Tuning a minibinder against an Arthrobacter RimI-like enzyme

The target is an Arthrobacter enzyme resembling RimI, the acetylase of ribosomal protein S18. Its binding site spans helices, strands and loops, mixing aromatic and aliphatic side chains with charged ones.

Target sequence, possibly a single domain of the protein: MHSQISVRPALPEDYDAVARITMASYVTAGYYGSPDHPYLQKLRDVAGRARHADVFVAERDGRVIGSVTSAKAGGDFSDIGFPDELEMRTLVVDPEVQRSGAGRALVQAVVDQARSMEGINAVSLTTGATWESANALYAKTGFEREPERDWFVPGTDIKLFVYRQDVRQP

Starting binder sequence: SEENRPLTDEEREKLLSDLRQMAEALKRIFKAHGFGEAAEEWADEQYDWISNANPTDAELRALDKFFIRILEALGPQ

Predicted starting complex, target first:
């Protein structure tokens, strides 16, 4: 029969799988030169991220197939979030798992988390303006652009979008 | 506070090295995505600033956070 995707908080035994999926998603031969690149090593430190933010995993058939991180404003793992927002970051899906719905399930888990939290009215995130599949995912999962919050890499025309979903609407 | 404490000499040298490596990686990413000469030049300018402007510890920490923000916003490809 078909397998279902479930999303749950990451446990320490999941951290190696999350790191592997993150690296498989980010590493190309031309960009970093080596998987030992210091900024890839920062992405690999899932235990460190989990101490200061909430890490979730998507699981199918007992295997971790994706991950997402959420963080409240004011910590090292929230960058653009307002004090009443939960910021979603580091959404990755195993590149070998296509059309699984894992991304949608992970996004929904963060939205559900935000609904359960006192003082949190919305989920927010940033993504590249030209990333068609990421933008499509956020639009279809109930996020709306906040154009007044868009930003550019200074000195360039590289635009990054901010998306927000209000979690208090009936 | 922890994020405002002075870096040790060893920590500072590692952070400078890490930031230079990321500026080089960003240049390659920008080139691969066709973001144009201004974006590649900005990455070169970061490399030069890190290397030659003797930034404060606070400025280095701010650039580190900003590079991570760019990396995550550009996302996996």
């Amino acid at each position: 029969m078909h397998s279902q995707i479930s999303v749950r908080p990451a446990l320490p035994e999941d951290y190696d799988a999350v790191a592997r999926i993150t690296m498989a998603s980010y590493v190309t031969a031309g960009y970093y030169g080596s998987p030992d690149h210091p900024y890839l090593q920062k992405l690999r430190d899932v235990a460190g991220r989990a101490r200061h933010a909430d890490v979730f995993v998507a699981e199918r058939d007992g295997r971790v197939i994706g991950s997402v991180t959420s963080a409240k404003a004011g910590g090292d793992f929230s960058d653009i979030g307002f004090p009443d927002e939960l910021e979603m970051r580091t959404l990755v899906v195993d590149p070998e798992v296509q059309r699984s719905g894992a991304g949608r399930a992970l996004v929904q888990a963060v939205v559900d988390q935000a609904r359960s939290m006192e003082g949190i009215n919305a989920v927010s995130l940033t993504t590249g303006a030209t990333w068609e599949s990421a933008n499509a995912l956020y639009a279809k999962t109930g996020f709306e652009r906040e154009p007044e919050r868009d930003w550019f890499v200074p000195g360039t025309d590289i635009k990054l979008f901010v998306y927000r979903q209000d979690v208090r609407q009936p | 506070s922890e994020e405002n404490r002075p870096l040790t000499d060893e920590e500072r040298e590692k952070l400078l090295s890490d930031l230079r490596q990321m500026a080089e990686a960003l240049k390659r990413i920008f080139k691969a995505h066709g973001f144009g000469e201004a974006a590649e030049e900005w990455a070169d300018e970061q490399y030069d600033w890190i290397s030659n402007a003797n930034p404060t510890d606070a400025e280095l920490r701010a650039l580190d956070k900003f590079f991570i923000r760019i990396l995550e916003a550009l996302g996996p490809q």

The binder has 77 residues and three helices. Helix 1 lies along the target's Tyr31, Tyr32 and His37, helix 2 meets the loop around target Val153, and helix 3 reaches target Tyr39, Arg89 and Trp131. Each trial makes a mutation in the incumbent, the best binder design so far. All structures and outcomes here are model predictions, so experiments might show something different.

1. Does Leu74Phe, in helix 3, favour or disfavour binding to the target? Prediction: It strongly favours binding, and the variant becomes the incumbent. Leucine rests against target Trp131 and hydrogen-bonds to it through the backbone. Phenylalanine meets target Ile158 instead. Elsewhere, binder Met22 gains contact with target Tyr32, while binder Phe35 leaves Trp131. The larger ring probably fills this hydrophobic region more fully.

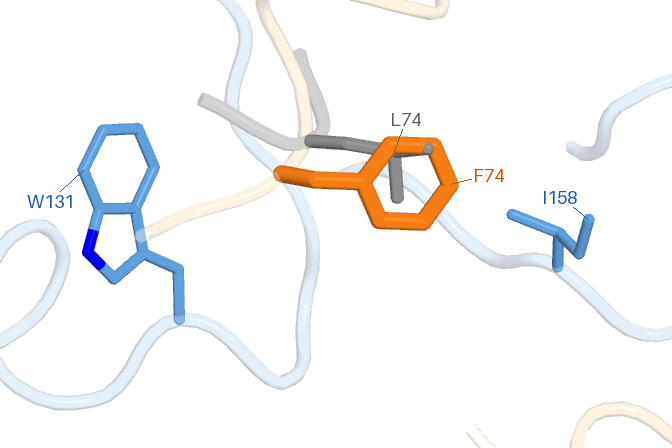
Leu74Phe with target Trp131 and Ile158, showing the old side chain in gray, the new one in orange and target residues in blue. Only one of the repeated predictions is pictured each time, with dashes for its possible hydrogen bonds; the text follows the consensus of the predictions, so the two can differ.

2. Where does the Met22Arg variant land relative to the incumbent? Prediction: Below it, so methionine stays. In helix 1, Met22 nestles against target Tyr32, His37 and Tyr39, whereas arginine only grazes target His37 and Lys42. Binder Asp64 also loses its hydrogen bond to Tyr39. A positive charge near a lysine seems a poor substitute for a flexible, nonpolar chain among these rings.

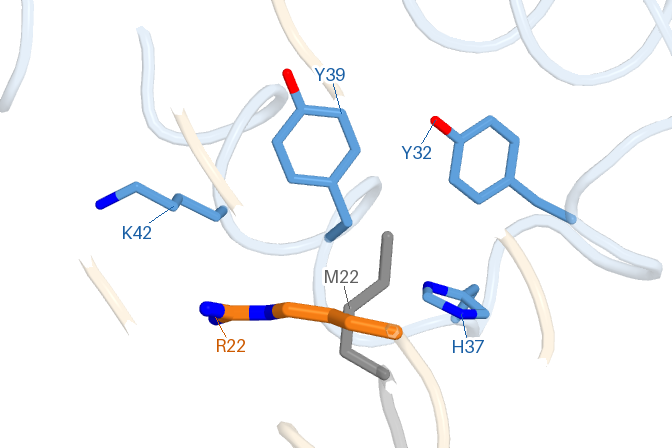
Met22Arg with target Tyr32, His37, Tyr39 and Lys42.

3. How does Ile68Trp, in helix 3, change affinity for the target? Prediction: It probably leaves it unchanged, and the incumbent stands. Tryptophan keeps isoleucine's contacts with target Tyr39 and Lys42 and adds Leu43, while binder Glu72 gains hydrogen bonds. However, binder Met22 and Ile29 both lose touch with target Tyr32. Gains along helix 3 may be offset by losses along helix 1.

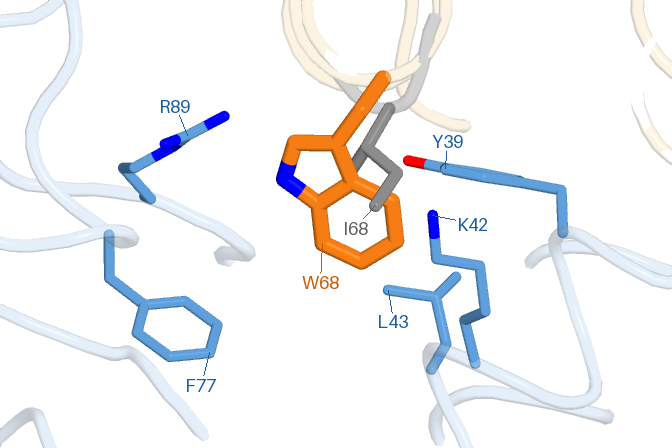
Ile68Trp with target Tyr39, Lys42, Leu43, Phe77 and Arg89.

4. Is binding favoured or disfavoured by Lys65Arg, in helix 3? Prediction: Neither, so lysine stays. Lys65 forms a salt bridge with target Asp76, while arginine carries the same charge but finds no lasting partner. That bridge appears to contribute little, as is common for charge pairs exposed to water.

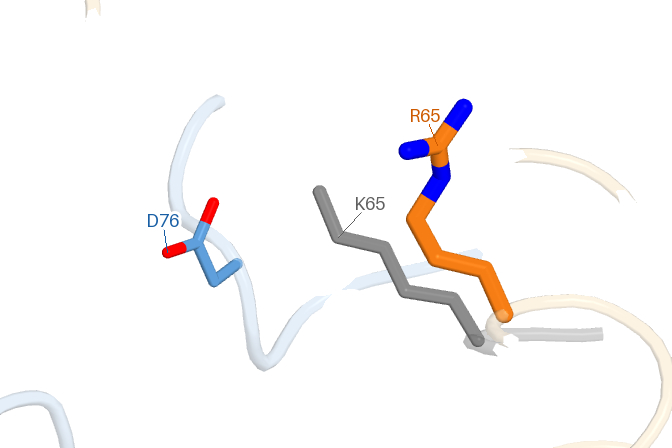
Lys65Arg with target Asp76.

5. Where does Glu3Asp place the design against the incumbent? Prediction: On par, and the mutation is not kept. Glu3, in the binder's opening loop, lies near the similarly negative target Asp76. The shorter aspartate makes no persistent target contact, and binder Gln77 picks up target Trp131. Any repulsion relieved here seems too weak to matter.

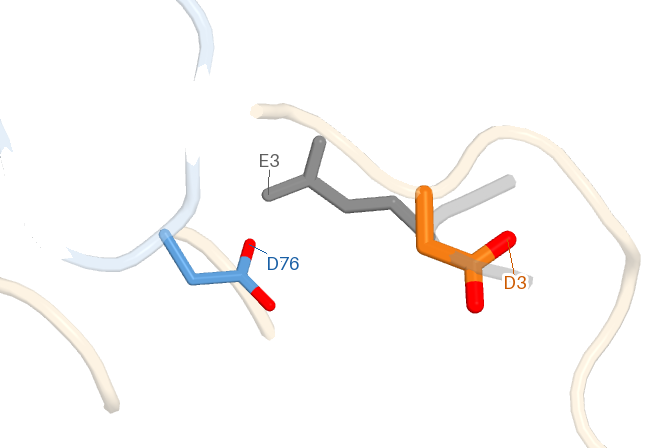
Glu3Asp with target Asp76.

6. What does the charge reversal Glu3Lys do to affinity? Prediction: Probably nothing appreciable, so Glu3 remains. Lysine replaces the like-charge pairing with a salt bridge to target Asp76, but binder Lys65 loses its own bridge to that residue. The design may simply be trading one dispensable partner for another.

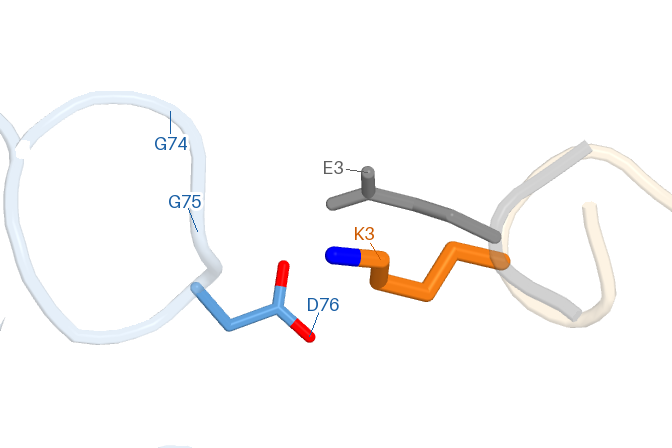
Glu3Lys with target Gly74, Gly75 and Asp76.

7. Does Ile29Trp, in helix 1, favour or disfavour binding? Prediction: It strongly disfavours binding and is dropped. Isoleucine fits against target Tyr31 and Tyr32. Tryptophan keeps Tyr31 but exchanges Tyr32 for target Trp131, and the bridge from binder Lys65 to target Asp76 disappears. These contacts hardly explain so large a penalty, though the indole may be too bulky for the space.

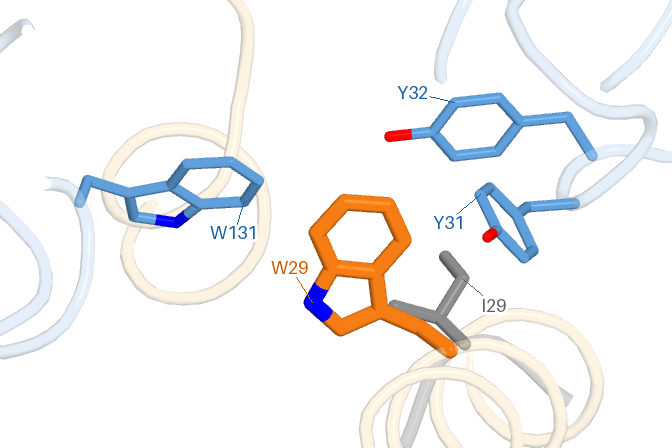
Ile29Trp with target Tyr31, Tyr32 and Trp131.

8. Where does the Glu72Asp variant land relative to the incumbent? Prediction: Far above it, so Asp72 joins Phe74 in a new incumbent. Both acids, at this helix 3 position, form a salt bridge with target Arg89. Aspartate gives up a hydrogen bond to target Thr90, but sits against Arg89 and bonds to target Tyr39 through side chain and backbone. Binder Ile29 and Phe35 also gain target Trp131, although binder Met22 loses target Tyr32 and His37. The shorter acid may let the helix seat better while preserving the charge pair.

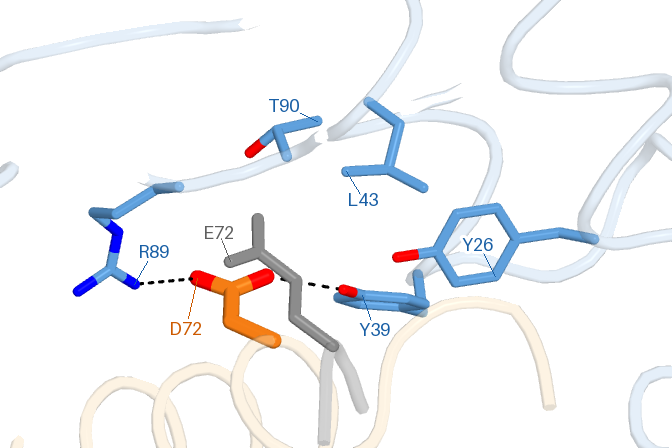
Glu72Asp with target Tyr26, Tyr39, Leu43, Arg89 and Thr90.

9. How does Ile29Val change affinity for the target? Prediction: It probably lowers it, so isoleucine stays. Ile29 now touches target Tyr31 and Trp131, while valine, one carbon smaller, reaches only Tyr31. Among other shifts, binder Phe35 also loses Trp131. Taken with the tryptophan result, this suggests a narrow size preference that isoleucine satisfies.

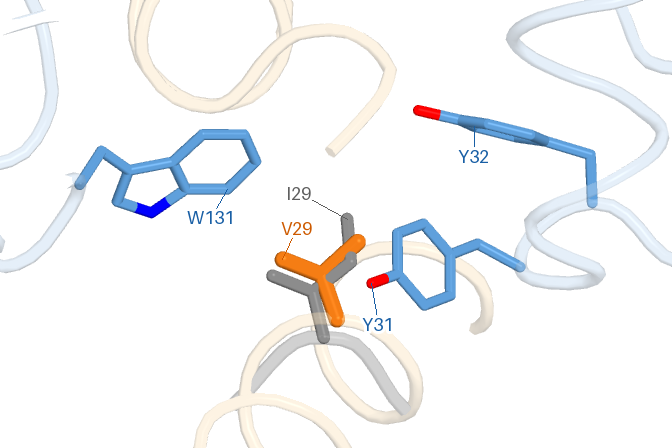
Ile29Val with target Tyr31, Tyr32 and Trp131.

10. Does Pro76Thr, in the binder's tail, help or hinder binding? Prediction: It does neither, and proline is retained. Both residues lie against target Ser25 and Tyr26, and the variant adds a hydrogen bond from binder Gln77 to target Ser133. Covering this patch apparently does not require proline's rigid ring.

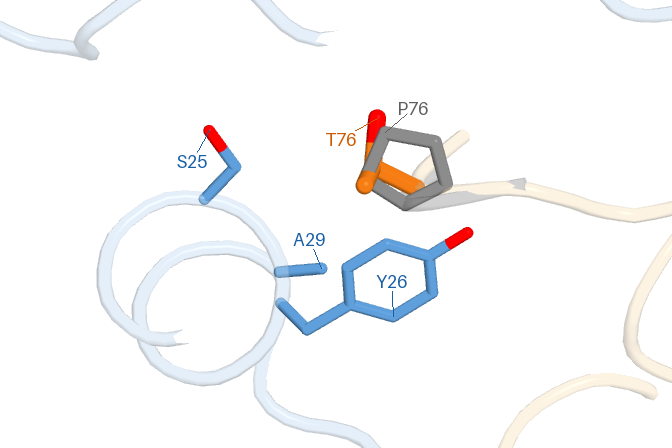
Pro76Thr with target Ser25, Tyr26 and Ala29.

11. Where does Phe66Glu, in helix 3, rank against the incumbent? Prediction: Above it, and the mutation is carried forward. Either side chain touches target Pro154, so the local contacts do not explain the gain. Farther away, binder His33 gains a hydrogen bond to target Thr130, and binder Ala73 meets target Leu160. Removing the ring may allow a small adjustment across the interface.

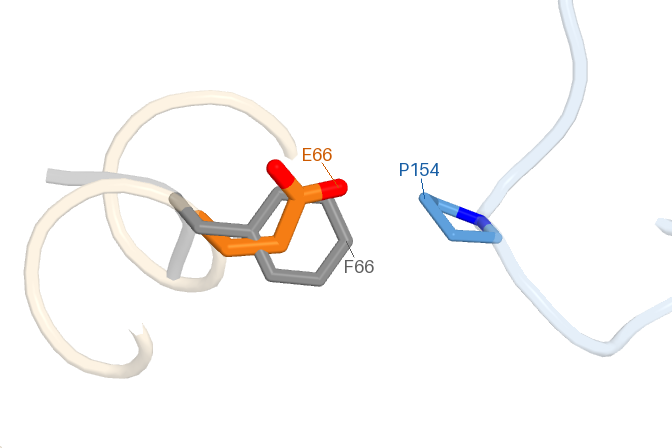
Phe66Glu with target Pro154.

12. How does Phe74Val affect affinity? Prediction: It probably lowers it, so phenylalanine stays. In this incumbent, Phe74 contacts target Trp131, Ile158 and Leu160, with a backbone hydrogen bond to Trp131. Valine retains only the nonpolar contact with Trp131, and binder His33 loses its hold on target Thr130. Valine is hydrophobic but seems too short to span this patch.

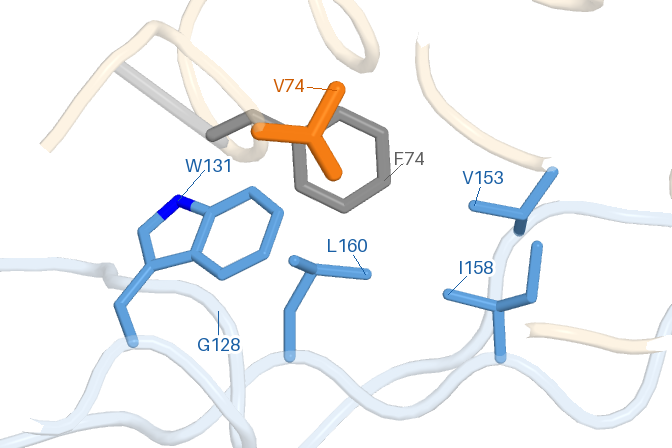
Phe74Val with target Gly128, Trp131, Val153, Ile158 and Leu160.

13. Does Phe74Met favour or disfavour binding? Prediction: It does neither, and the incumbent is unchanged. Methionine loses target Ile158 but preserves the contacts with target Trp131 and Leu160, including the backbone hydrogen bond. Alongside the leucine and valine results, this suggests that hydrophobic reach matters more here than aromatic character.

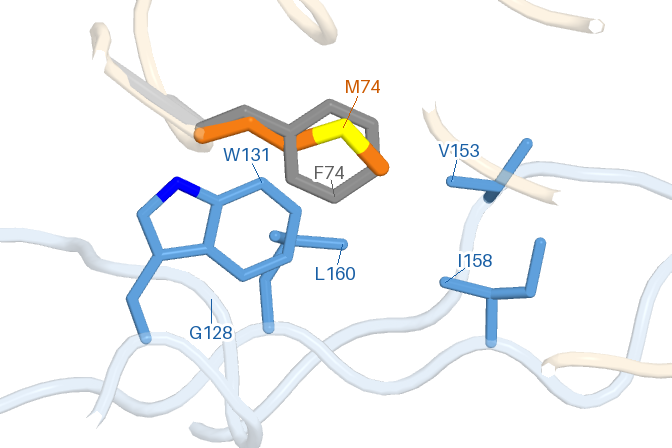
Phe74Met with target Gly128, Trp131, Val153, Ile158 and Leu160.

14. Where does the Gln77His variant land relative to the incumbent? Prediction: Level with it, so glutamine stays. At the binder's C terminus, glutamine only brushes target Trp131, Ser133 and Ala134. Histidine also skims target Ser25, Leu91 and Glu132. Neither settles firmly against the surface, which probably explains the tie.

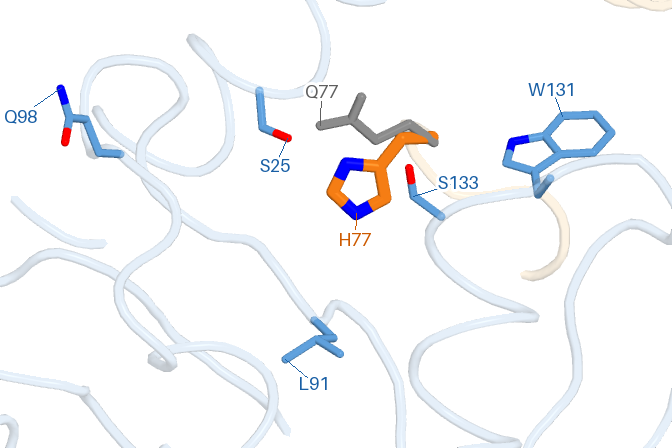
Gln77His with target Ser25, Leu91, Gln98, Trp131 and Ser133.

15. How does Phe35Glu, in the loop after helix 1, change affinity? Prediction: It probably leaves it as it was, and the mutation is set aside. Phenylalanine leans on target Trp131 and Ile158. Glutamate keeps Ile158, loses Trp131 and hydrogen-bonds to target Thr130, whose backbone also gains a bond from binder His33. The new polar contacts may compensate for the lost aromatic one.

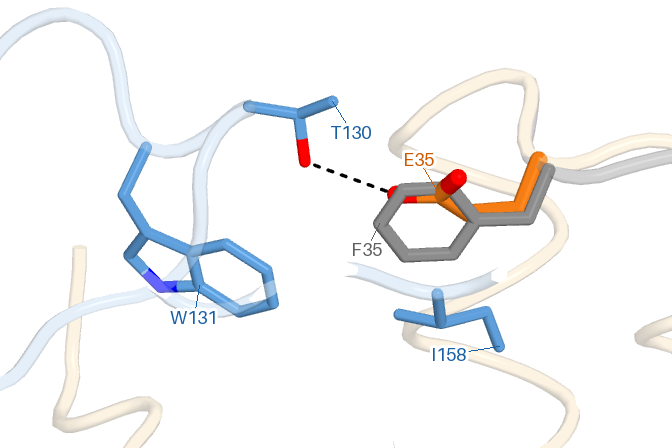
Phe35Glu with target Thr130, Trp131 and Ile158.

16. Is Glu66Leu favourable or unfavourable for binding? Prediction: Neither, so Glu66 remains. Leucine touches target Pro154 just as glutamate does, with no contact changes elsewhere. Since a neutral residue serves equally well, the earlier predicted gain here probably owes more to removing phenylalanine than to adding a charge.

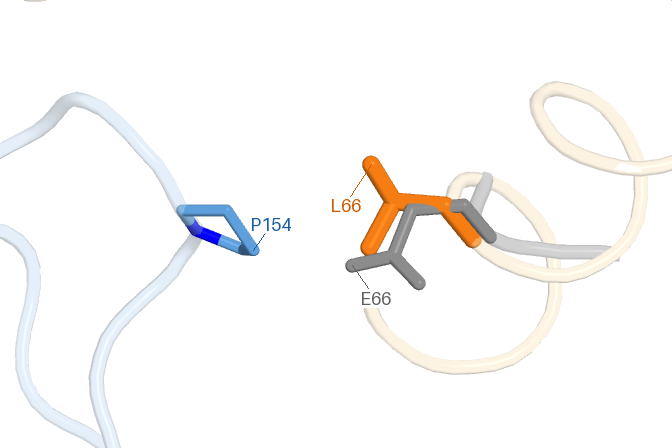
Glu66Leu with target Pro154.

17. Where does Trp42His, in helix 2, stand against the incumbent? Prediction: On par, and tryptophan is kept. Trp42 lies against target Val153 and Thr156. Histidine keeps Thr156, trades Val153 for target Gly155 and hydrogen-bonds to the backbone of target Pro154. The smaller ring seems to offer an equivalent way of engaging this loop.

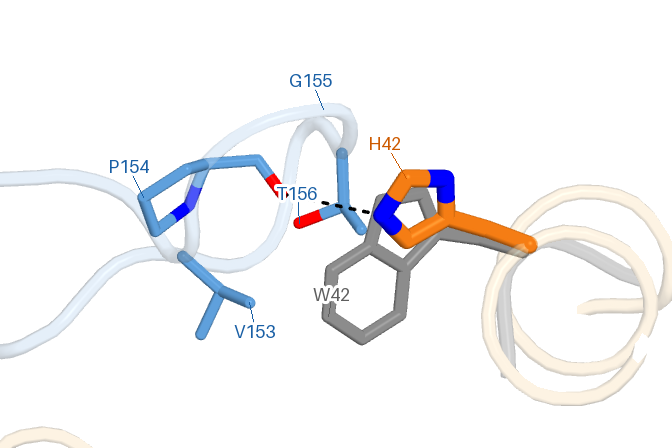
Trp42His with target Val153, Pro154, Gly155 and Thr156.

The best design overall is the incumbent from trial 11, which combines Leu74Phe, Glu72Asp and Phe66Glu. It is predicted to rank far above the start, and its interface is modelled with confidence.

Final binder sequence: SEENRPLTDEEREKLLSDLRQMAEALKRIFKAHGFGEAAEEWADEQYDWISNANPTDAELRALDKEFIRILDAFGPQ

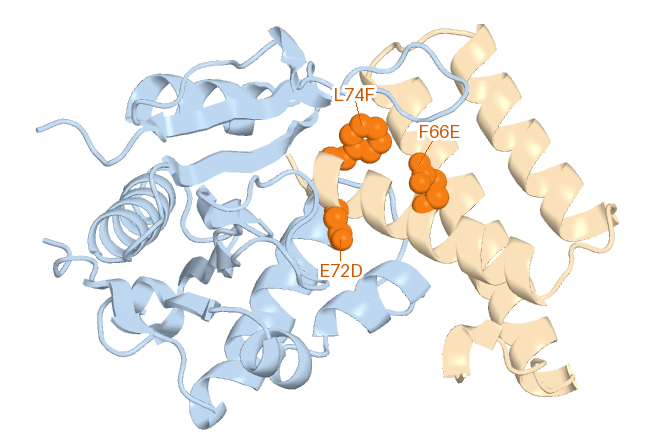
The whole final complex, with the target in pale blue, the binder in pale orange and the side chains changed by Phe66Glu, Glu72Asp and Leu74Phe as orange spheres.

The predictions favour a binder anchored by the end of helix 3. At binder position 72, they prefer aspartate to glutamate, pairing with target Arg89 and hydrogen-bonding to target Tyr39. At position 74, they prefer a hydrophobic side chain with reach, phenylalanine or methionine, against target Trp131 and Leu160. In helix 1, they favour isoleucine at 29, beside target Tyr31 and Trp131, and methionine at 22, against target Tyr39. At position 66, next to target Pro154, glutamate and leucine do about equally well.

The same predictions argue against arginine at binder position 22, tryptophan or valine at 29, phenylalanine at 66, and leucine or valine at 74. Positions 3, 35, 42, 65, 68, 76 and 77 tolerate the mutations tried without improving, even where new hydrogen bonds or salt bridges appear. For this target, predicted binding seems to depend most on matching side-chain length and shape to the centre of the site.